Engineer: The target is a DUF3658 domain-containing protein from Variovorax, possibly a single domain of it.

Target sequence: MPRRCKVFGRIWPEADVHPGHASWGFRTMTDNDTFDTELSPAEREQVARLPESDLALIDAALLSQVTGQWRKVARVVGMAMLSMPDHTEDVPDAFFARRVALLVESGRLESQGDLRRMRFSEVRWRSA

Starting nanobody, numbered sequentially along the chain: EVQLVESGGGLVQAGGSLRLSCVASGISDDDSIIAWYRQPPGNERDWVATIFKDKAKLADSVKGRFTVSRDNAKNTLYLQMNSLEPEDTATYYCWDFDDDIWGQGTLVTVSS

The predicted pose of the binder on its target:
């Protein structure tokens, strides 16, 4: 079974065979779109057990990386993961990307681009 | 455009040491988040270490044996590997998290 990256990496199924081909993102050669926000069944079970305090820490870490200027979601996610305490180091980057989308949906952030593709989307503080 | 080139791989006896280099071209002064991965023969890529500025994180399997460092003047990242074991045999890649760019890899073989 593929292992999810614990910090700043990614784990791809064997079909993800295009290292260094950034223009195609992280899409596999399958006929399905694979988004950065996709969680495996094991990861979904893991994040479902996260206590509210860890969710608050994740959201706070993400918000601490946002400014009034457009910033790539991948950068916000990566910097947030770097700031997290060790007990959360197994939380996948896909879940951080999902939390960004929730913060946009709730009206905390503005976004542009496709939030399901964190290297092709940006966020900033919502104007008053 | 960011390009990453790994070097320093080779054959080494168990217990030995190697230092891998990742030379990055096109990296800006706004430090990139760079990671080391390895792919054992016939297996998936495994995360090894991540570095950003003065922060570094390493996988549990290599803590105490591997260290990461950066020389910004040379645009080069290093993976120092000590106390090598046969299980460390793999192709080692560096990866730019921000742009999802991989190097071509450098092969490390640890003989028993």
């Amino acid at each position: 079974m593929p292992r999810r990256c614990k910090v700043f990496g990614r784990i791809w199924p064997e079909a993800d065979v295009h290292p260094g081909h950034a223009s195609w993102g992280f899409r596999t050669m399958t006929d399905n779109d694979t988004f950065d926000t996709e969680l495996s069944p094991a990861e979904r079970e893991q994040v479902a057990r996260l206590p509210e305090s860890d969710l608050a820490l994740i959201d706070a870490a993400l918000l601490s990386q946002v400014t009034g200027q457009w910033r790539k979601v991948a950068r916000v996610v990566g910097m947030a993961m770097l700031s997290m305490p060790d007990h959360t180091e197994d939380v996948p980057d896909a879940f951080f990307a999902r939390r960004v989308a929730l913060l946009v949906e709730s009206g905390r952030l503005e976004s542009q681009g496709d939030l399901r593709r964190m290297r092709f989307s940006e966020v900033r503080w919502r104007s008053a | 455009e960011v390009q990453l080139v790994e070097s320093g791989g080779g054959l080494v006896q168990a217990g030995g040491s190697l230092r891998l280099s990742c030379v990055a071209s096109g990296i800006s002064d706004d430090d990139s988040i760079i990671a080391w991965y390895r792919q054992p023969p016939g297996n998936e890529r495994d995360w090894v270490a991540t570095i950003f500025k003065d922060k570094a994180k390493l996988a549990d399997s290599v803590k105490g044996r591997f260290t990461v460092s950066r020389d910004n003047a040379k645009n080069t990242l290093y993976l120092q590997m000590n106390s090598l074991e046969p299980e460390d045999t793999a192709t080692y890649y560096c990866w730019d998290f921000d742009d999802d760019i991989w190097g071509q890899g450098t092969l490390v073989t640890v003989s028993s």

Analyst: The structures and binding effects here are all computed estimates, which only experiments could confirm.

Engineer: The first candidate changes the nanobody's CDR3 with D98→L. How does it fare?

Analyst: It scores about level with the start. D98 forms a salt bridge with target R75. Leucine instead rests against target A74 and R75 and makes a backbone hydrogen bond to target R119, while the pose shifts and nanobody D31 loses its backbone hydrogen bond to R75. The gains may offset the losses. The start remains the working design.

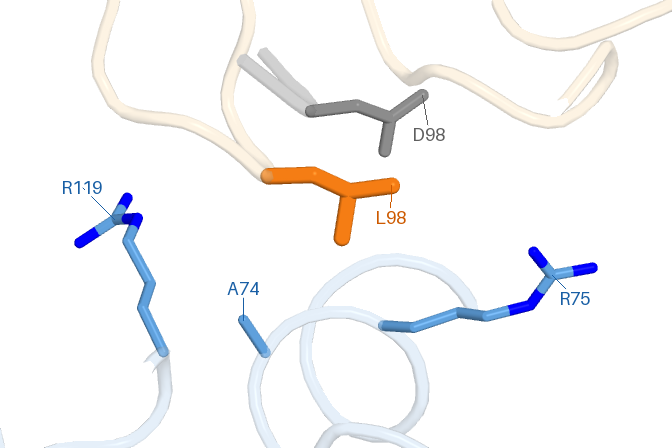
D98→L near target A74, R75 and R119, with the old side chain gray, the new one orange and target residues blue. In every panel, a dashed line is a polar contact in that particular model; the text goes by what most predictions agree on, which may be fewer bonds.

Engineer: What about its neighbor, D99→Y?

Analyst: Predicted binding is weaker. D99 pairs with target K72 in a salt bridge, which neutral tyrosine cannot form. The variant has no reliable pose, so blaming the lost charge is an inference.

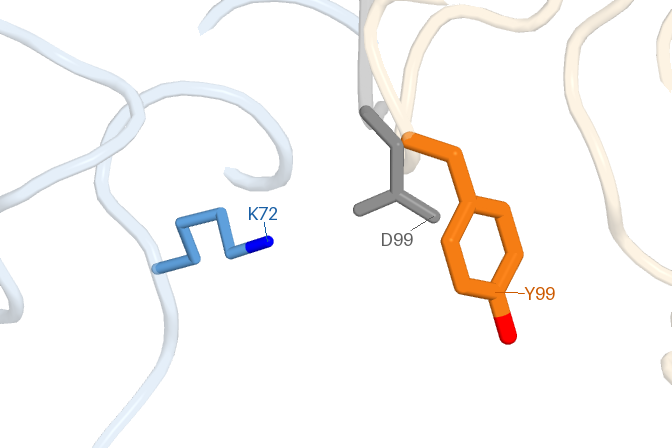
D99→Y beside target K72, with the variant laid onto the earlier design's pose.

Engineer: And D100→W, also in CDR3?

Analyst: The calculation strongly disfavors it. D100 lies against target R119, and with tryptophan there the nanobody cannot be placed with confidence. The large ring system may not fit.

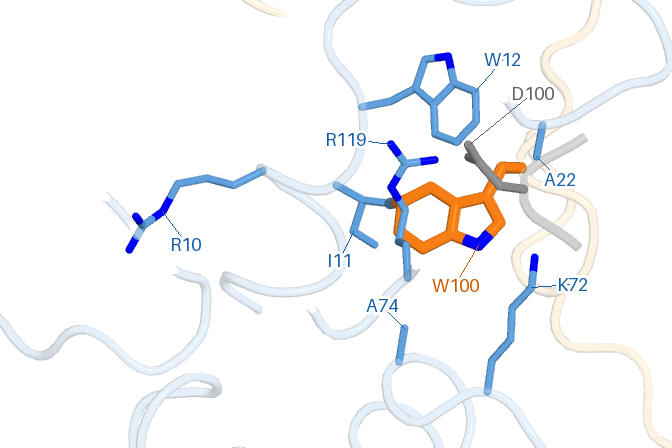
D100→W with target R10, W12, K72 and R119.

Engineer: How does I33→T in CDR1 compare?

Analyst: It scores far below the working design. I33 nestles against target F8 and the helix residue G78, whereas the threonine variant finds no dependable pose. Threonine is also branched but carries a hydroxyl, which probably suits this nonpolar patch poorly.

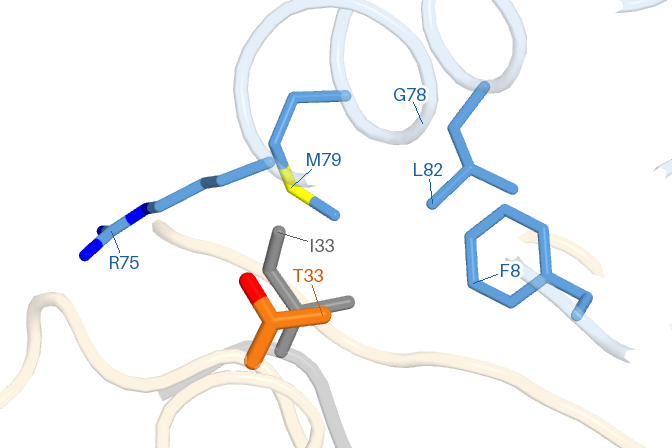
D100's fellow nanobody position 33, shown as I33→T, with target F8, G78, M79 and L82.

Engineer: What does D100→R do?

Analyst: It is expected to hurt, though less than tryptophan. A long, positive side chain replaces the short acid next to target R119, and the pose becomes uncertain. Both size and charge repulsion could contribute.

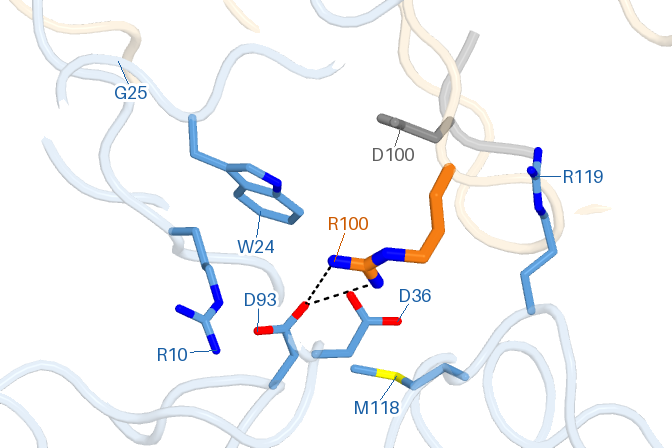
D100→R with target R10, D93, M118 and R119.

Engineer: Take F97→V, in CDR3.

Analyst: Predicted binding is much weaker. F97 sits against target A74, G78 and M118, and its backbone hydrogen-bonds to target R119. The variant has no convincing placement. Valine is hydrophobic too, but is likely too short to span that surface.

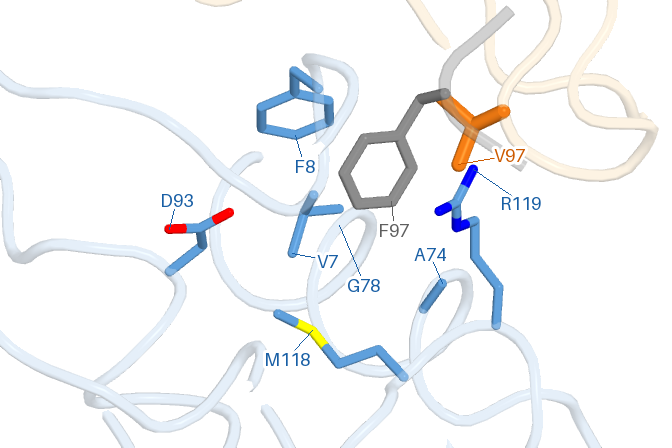
F97→V with target A74, G78, M118 and R119.

Engineer: What happens with F52→Y in CDR2 together with W95→E in CDR3?

Analyst: The pair is disfavored by the calculation. F52 contacts target M79 and L82, and W95 leans on target F8 and R10. Both changes add polarity at largely nonpolar contacts, but the resulting pose is unreliable and neither can be singled out.

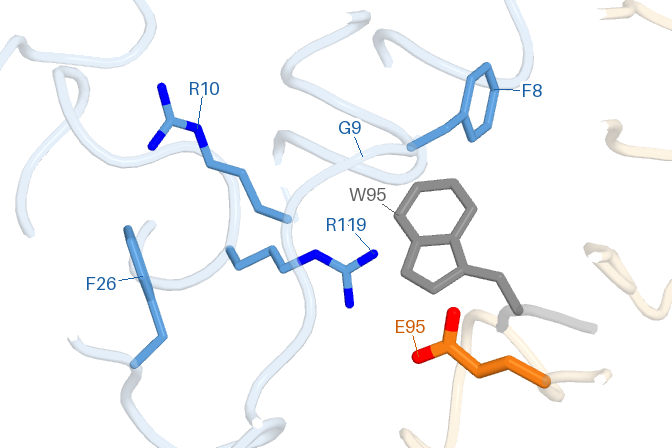
W95→E with target F8, G9 and R10.

Engineer: And I33→E?

Analyst: It is expected to hurt badly. The isoleucine against target F8 and G78 becomes a charged group, and no clear pose emerges. Together with threonine, this suggests that position 33 needs a nonpolar side chain.

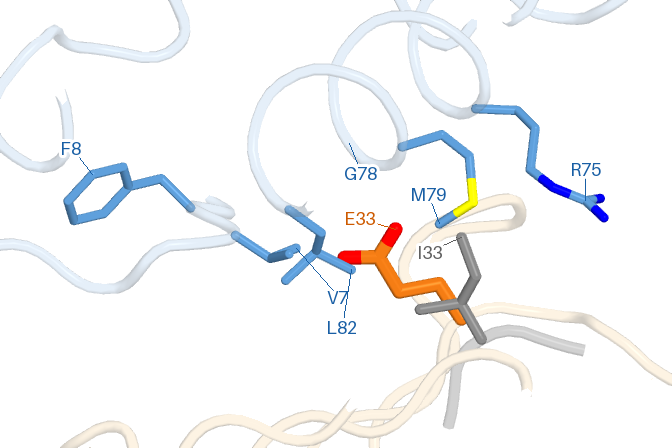
I33→E with target F8, R75, G78 and M79.

Engineer: Where does D100→S land?

Analyst: Predicted binding is essentially unchanged. The pose shifts, and serine only grazes target R119, where aspartate rests against it. The negative charge seems dispensable, so bulk may better explain the tryptophan and arginine results. The working design stays as it is.

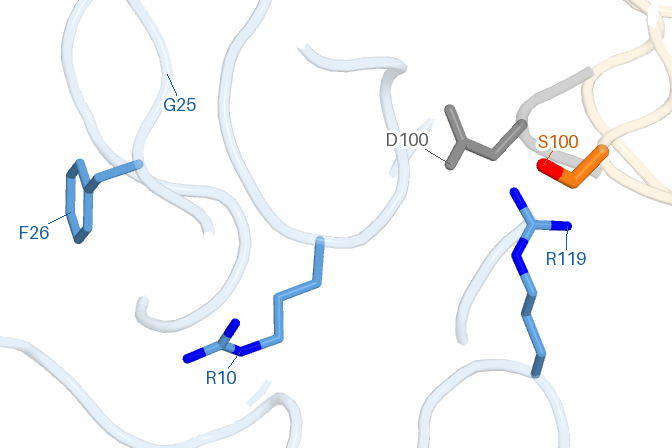
D100→S with target R10, F26 and R119.

Engineer: Suppose F52→Q is combined with F97→M.

Analyst: That candidate scores far below the working design. It removes the rings that meet target M79 and L82 from position 52, and target A74, G78 and M118 from position 97, leaving no trustworthy pose. The valine result makes position 97 a suspect, but the effects are not separated.

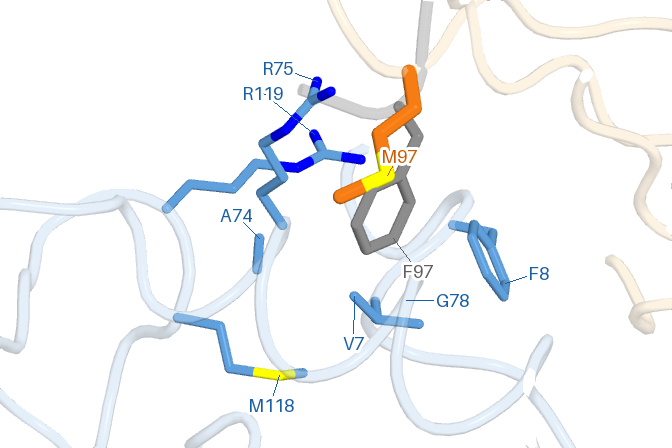
F97→M with target A74, G78, M118 and R119.

Engineer: What is the result for D100→H?

Analyst: The calculation disfavors it heavily. With histidine in place of the aspartate beside target R119, the binding position is unresolved. This again fits a spot that tolerates small side chains better than large ones.

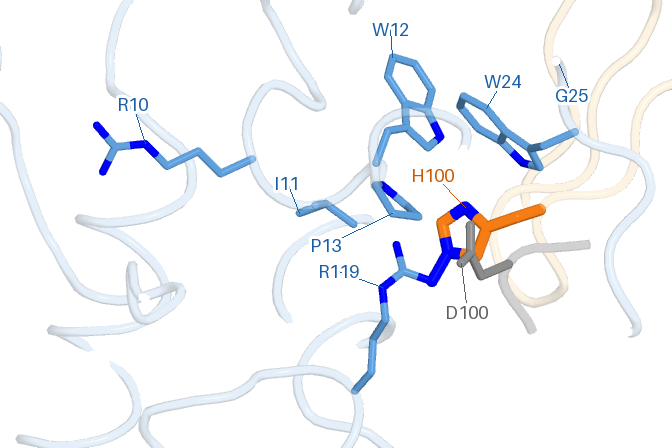
D100→H with target R10, W12, W24 and R119.

Engineer: How about K55→I, in CDR2?

Analyst: Predicted binding is stronger, and this becomes the working design. K55 only brushes target L82, and isoleucine makes no consistent target contact either, so local contacts do not explain the gain. The pose does shift, bringing nanobody F97 against target D93, and the benefit may be indirect.

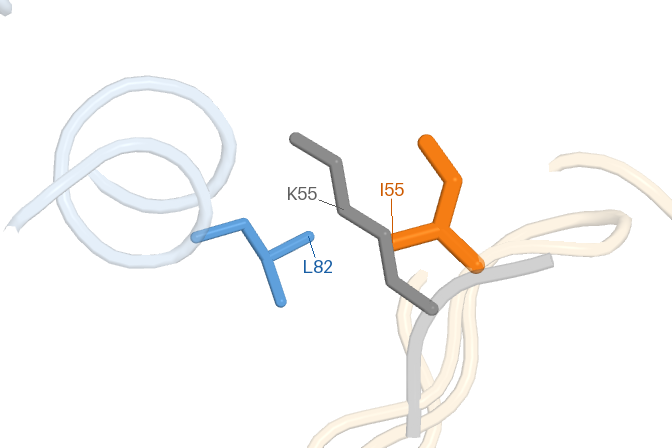
K55→I near target L82.

Engineer: With I55 in place, what does F52→G do?

Analyst: The calculation favors it, so G52 joins the working design. F52 at this point lies against target R75, M79 and L82, while glycine hardly reaches M79 and L82. As the pose adjusts, nanobody I55 and K57 settle onto target L82, and nanobody I33 trades L82 for R75. Removing the ring may let its neighbors seat better against the helix.

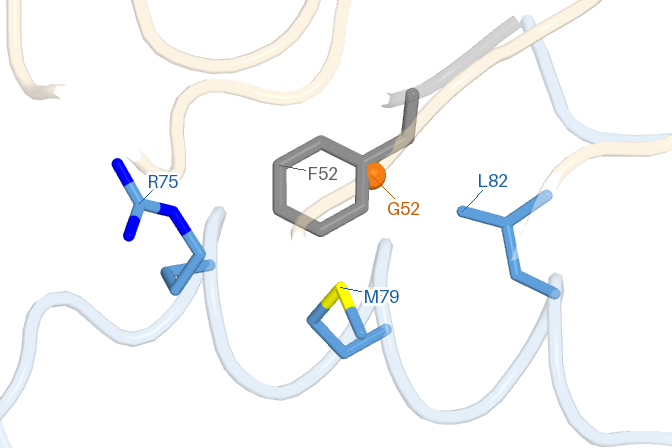
F52→G with target R75, M79 and L82.

Engineer: And I55→F on that design?

Analyst: It scores far lower. Isoleucine rests on target L82, and phenylalanine reaches both M79 and L82. But the pose moves, and the nanobody loses D29's salt bridge to target R75, I33's contact with target G78 and T50's with target L82. The ring seems to gain local contact at the expense of the wider fit.

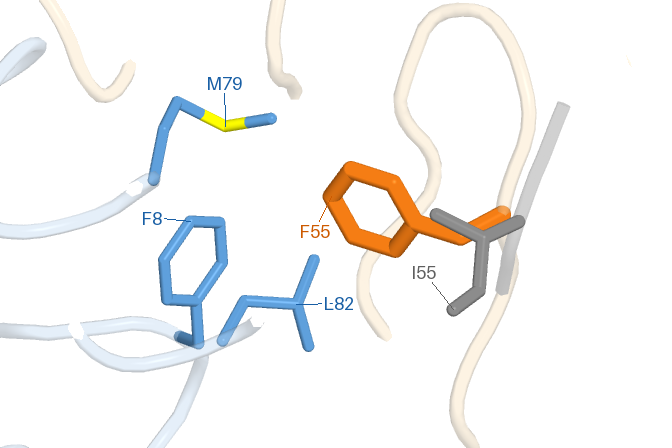
I55→F with target F8, M79 and L82, with the old nanobody laid onto the new pose.

Engineer: Consider K57→F in CDR2 along with W95→F.

Analyst: Together they are expected to hurt greatly. K57 lies along target L82 and hydrogen-bonds to the backbone of target M84, while W95 contacts target F8. Phenylalanine cannot donate that bond at 57 and offers a smaller ring at 95. No firm pose results, and either change could be responsible.

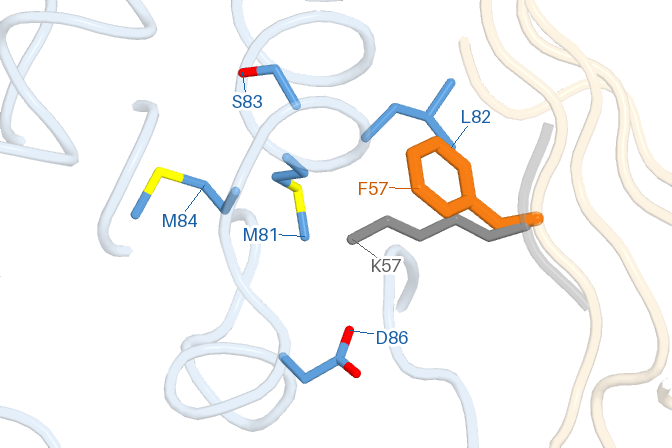
K57→F with target L82, M84 and D86, with the variant laid onto the earlier design's pose.

Engineer: What about K53→N, also in CDR2?

Analyst: It scores about the same as the working design and is not carried forward. Lysine skims target M79 and asparagine sits more fully against it, but that closer contact brings no clear predicted benefit.

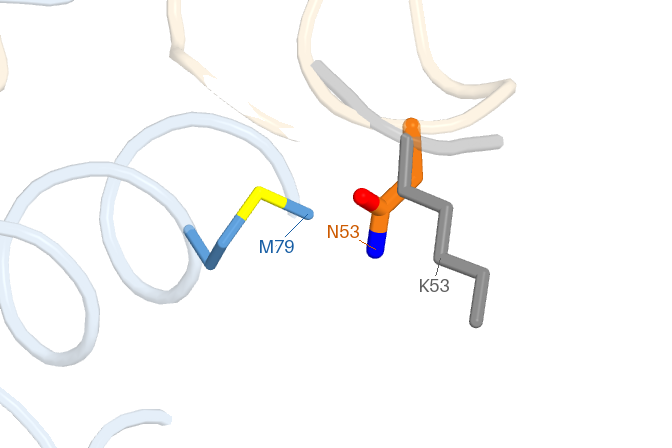
K53→N beside target M79, with the old nanobody laid onto the new pose.

Engineer: How do D98→N and D100→E fare together?

Analyst: Predicted binding is far weaker. N98 gives up the aspartate's salt bridge to target R75 and backbone hydrogen bond to target K72, and makes only glancing contact. E100 keeps the contact with target R119, adds a salt bridge to it, and touches and hydrogen-bonds to target M29 through that residue's backbone.

The pose also shifts. Nanobody D31 swaps its backbone hydrogen bond to target R75 for simple contact, nanobody I33 leaves R75, and nanobody I55 meets target S83. The new contacts apparently fail to compensate, though neither change is isolated.

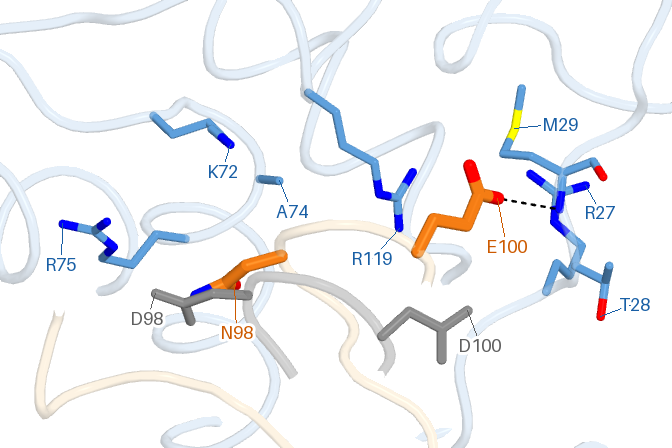
D98→N and D100→E with target M29, K72, R75 and R119.

Engineer: And D98→H by itself?

Analyst: It scores below the working design. Histidine lies against target R75 and makes a backbone hydrogen bond to target R119, but the R75 salt bridge and the bond to target K72 disappear. In the shifted pose, nanobody D31 again touches R75 without hydrogen-bonding, and nanobody I33 loses it. Since leucine is tolerated in the starting design, the cost may depend on the replacement or the surrounding pose as well as on charge.

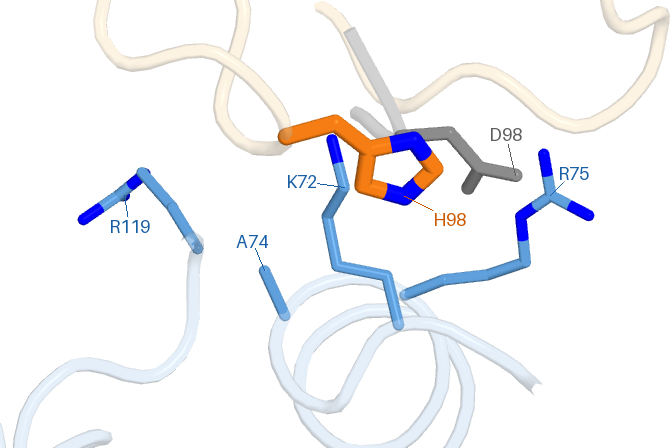
D98→H with target K72, A74, R75 and R119.

Engineer: What comes of I33→V together with K57→R?

Analyst: The pair is expected to help and enters the working design. Valine keeps isoleucine's contacts with target G78 and M79 while letting go of R75. Arginine retains lysine's contact with target L82 and bond to the M84 backbone, and adds a hydrogen bond to the L82 backbone and a salt bridge to target D86. The pose shifts, and nanobody F97 gains target V77. Arginine's broad, charged tip is a plausible reason for the gain, but the credit cannot be divided between the changes.

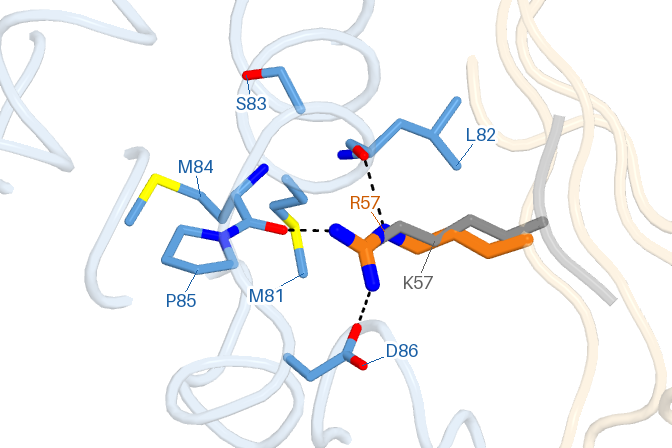
K57→R with target L82, M84 and D86.

Engineer: Which design is best overall?

Analyst: The one carrying I33→V, F52→G, K55→I and K57→R. It scores far above the start, and its interface is predicted with confidence.

Final sequence: EVQLVESGGGLVQAGGSLRLSCVASGISDDDSVIAWYRQPPGNERDWVATIGKDIARLADSVKGRFTVSRDNAKNTLYLQMNSLEPEDTATYYCWDFDDDIWGQGTLVTVSS

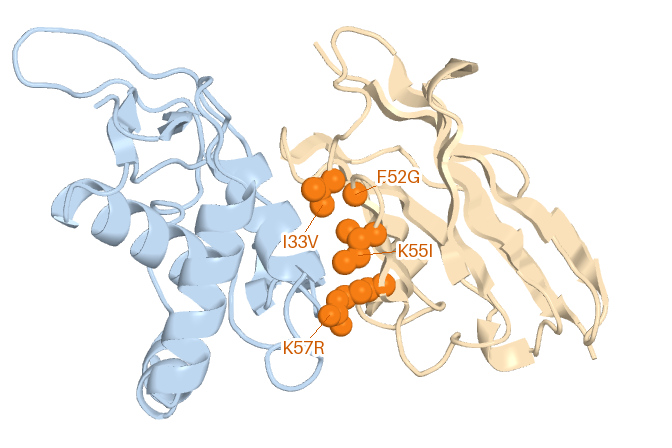
The final complex, with the target pale blue, the nanobody pale orange and the side chains that differ from the start as orange spheres.

Engineer: So what does this target want from a binder?

Analyst: The predictions favor a nonpolar center over target F8 and the helix from A74 to L82. Nanobody F97 fills much of it, and valine there is strongly disfavored. Position 33 suits isoleucine or valine against target G78 and M79, but not threonine or glutamate. Nanobody W95 covers target F8 and W12, although it is only ever changed alongside another residue.

Near target L82, the predictions favor glycine at nanobody position 52 and isoleucine at 55, with phenylalanine scoring lower at both. A long, positive side chain at 57, arginine in the best design, reaches the target's L82 and M84 backbone and its D86.

Around that center, acids meet the target's positive residues: nanobody D29 and D98 pair with R75, and nanobody D99 with K72. The calculation favors keeping position 100 small, as aspartate or serine. The changes to avoid are those that put polar groups at 33, shrink the ring at 97, add bulk at 100, or gain a local contact while displacing the rest of the interface.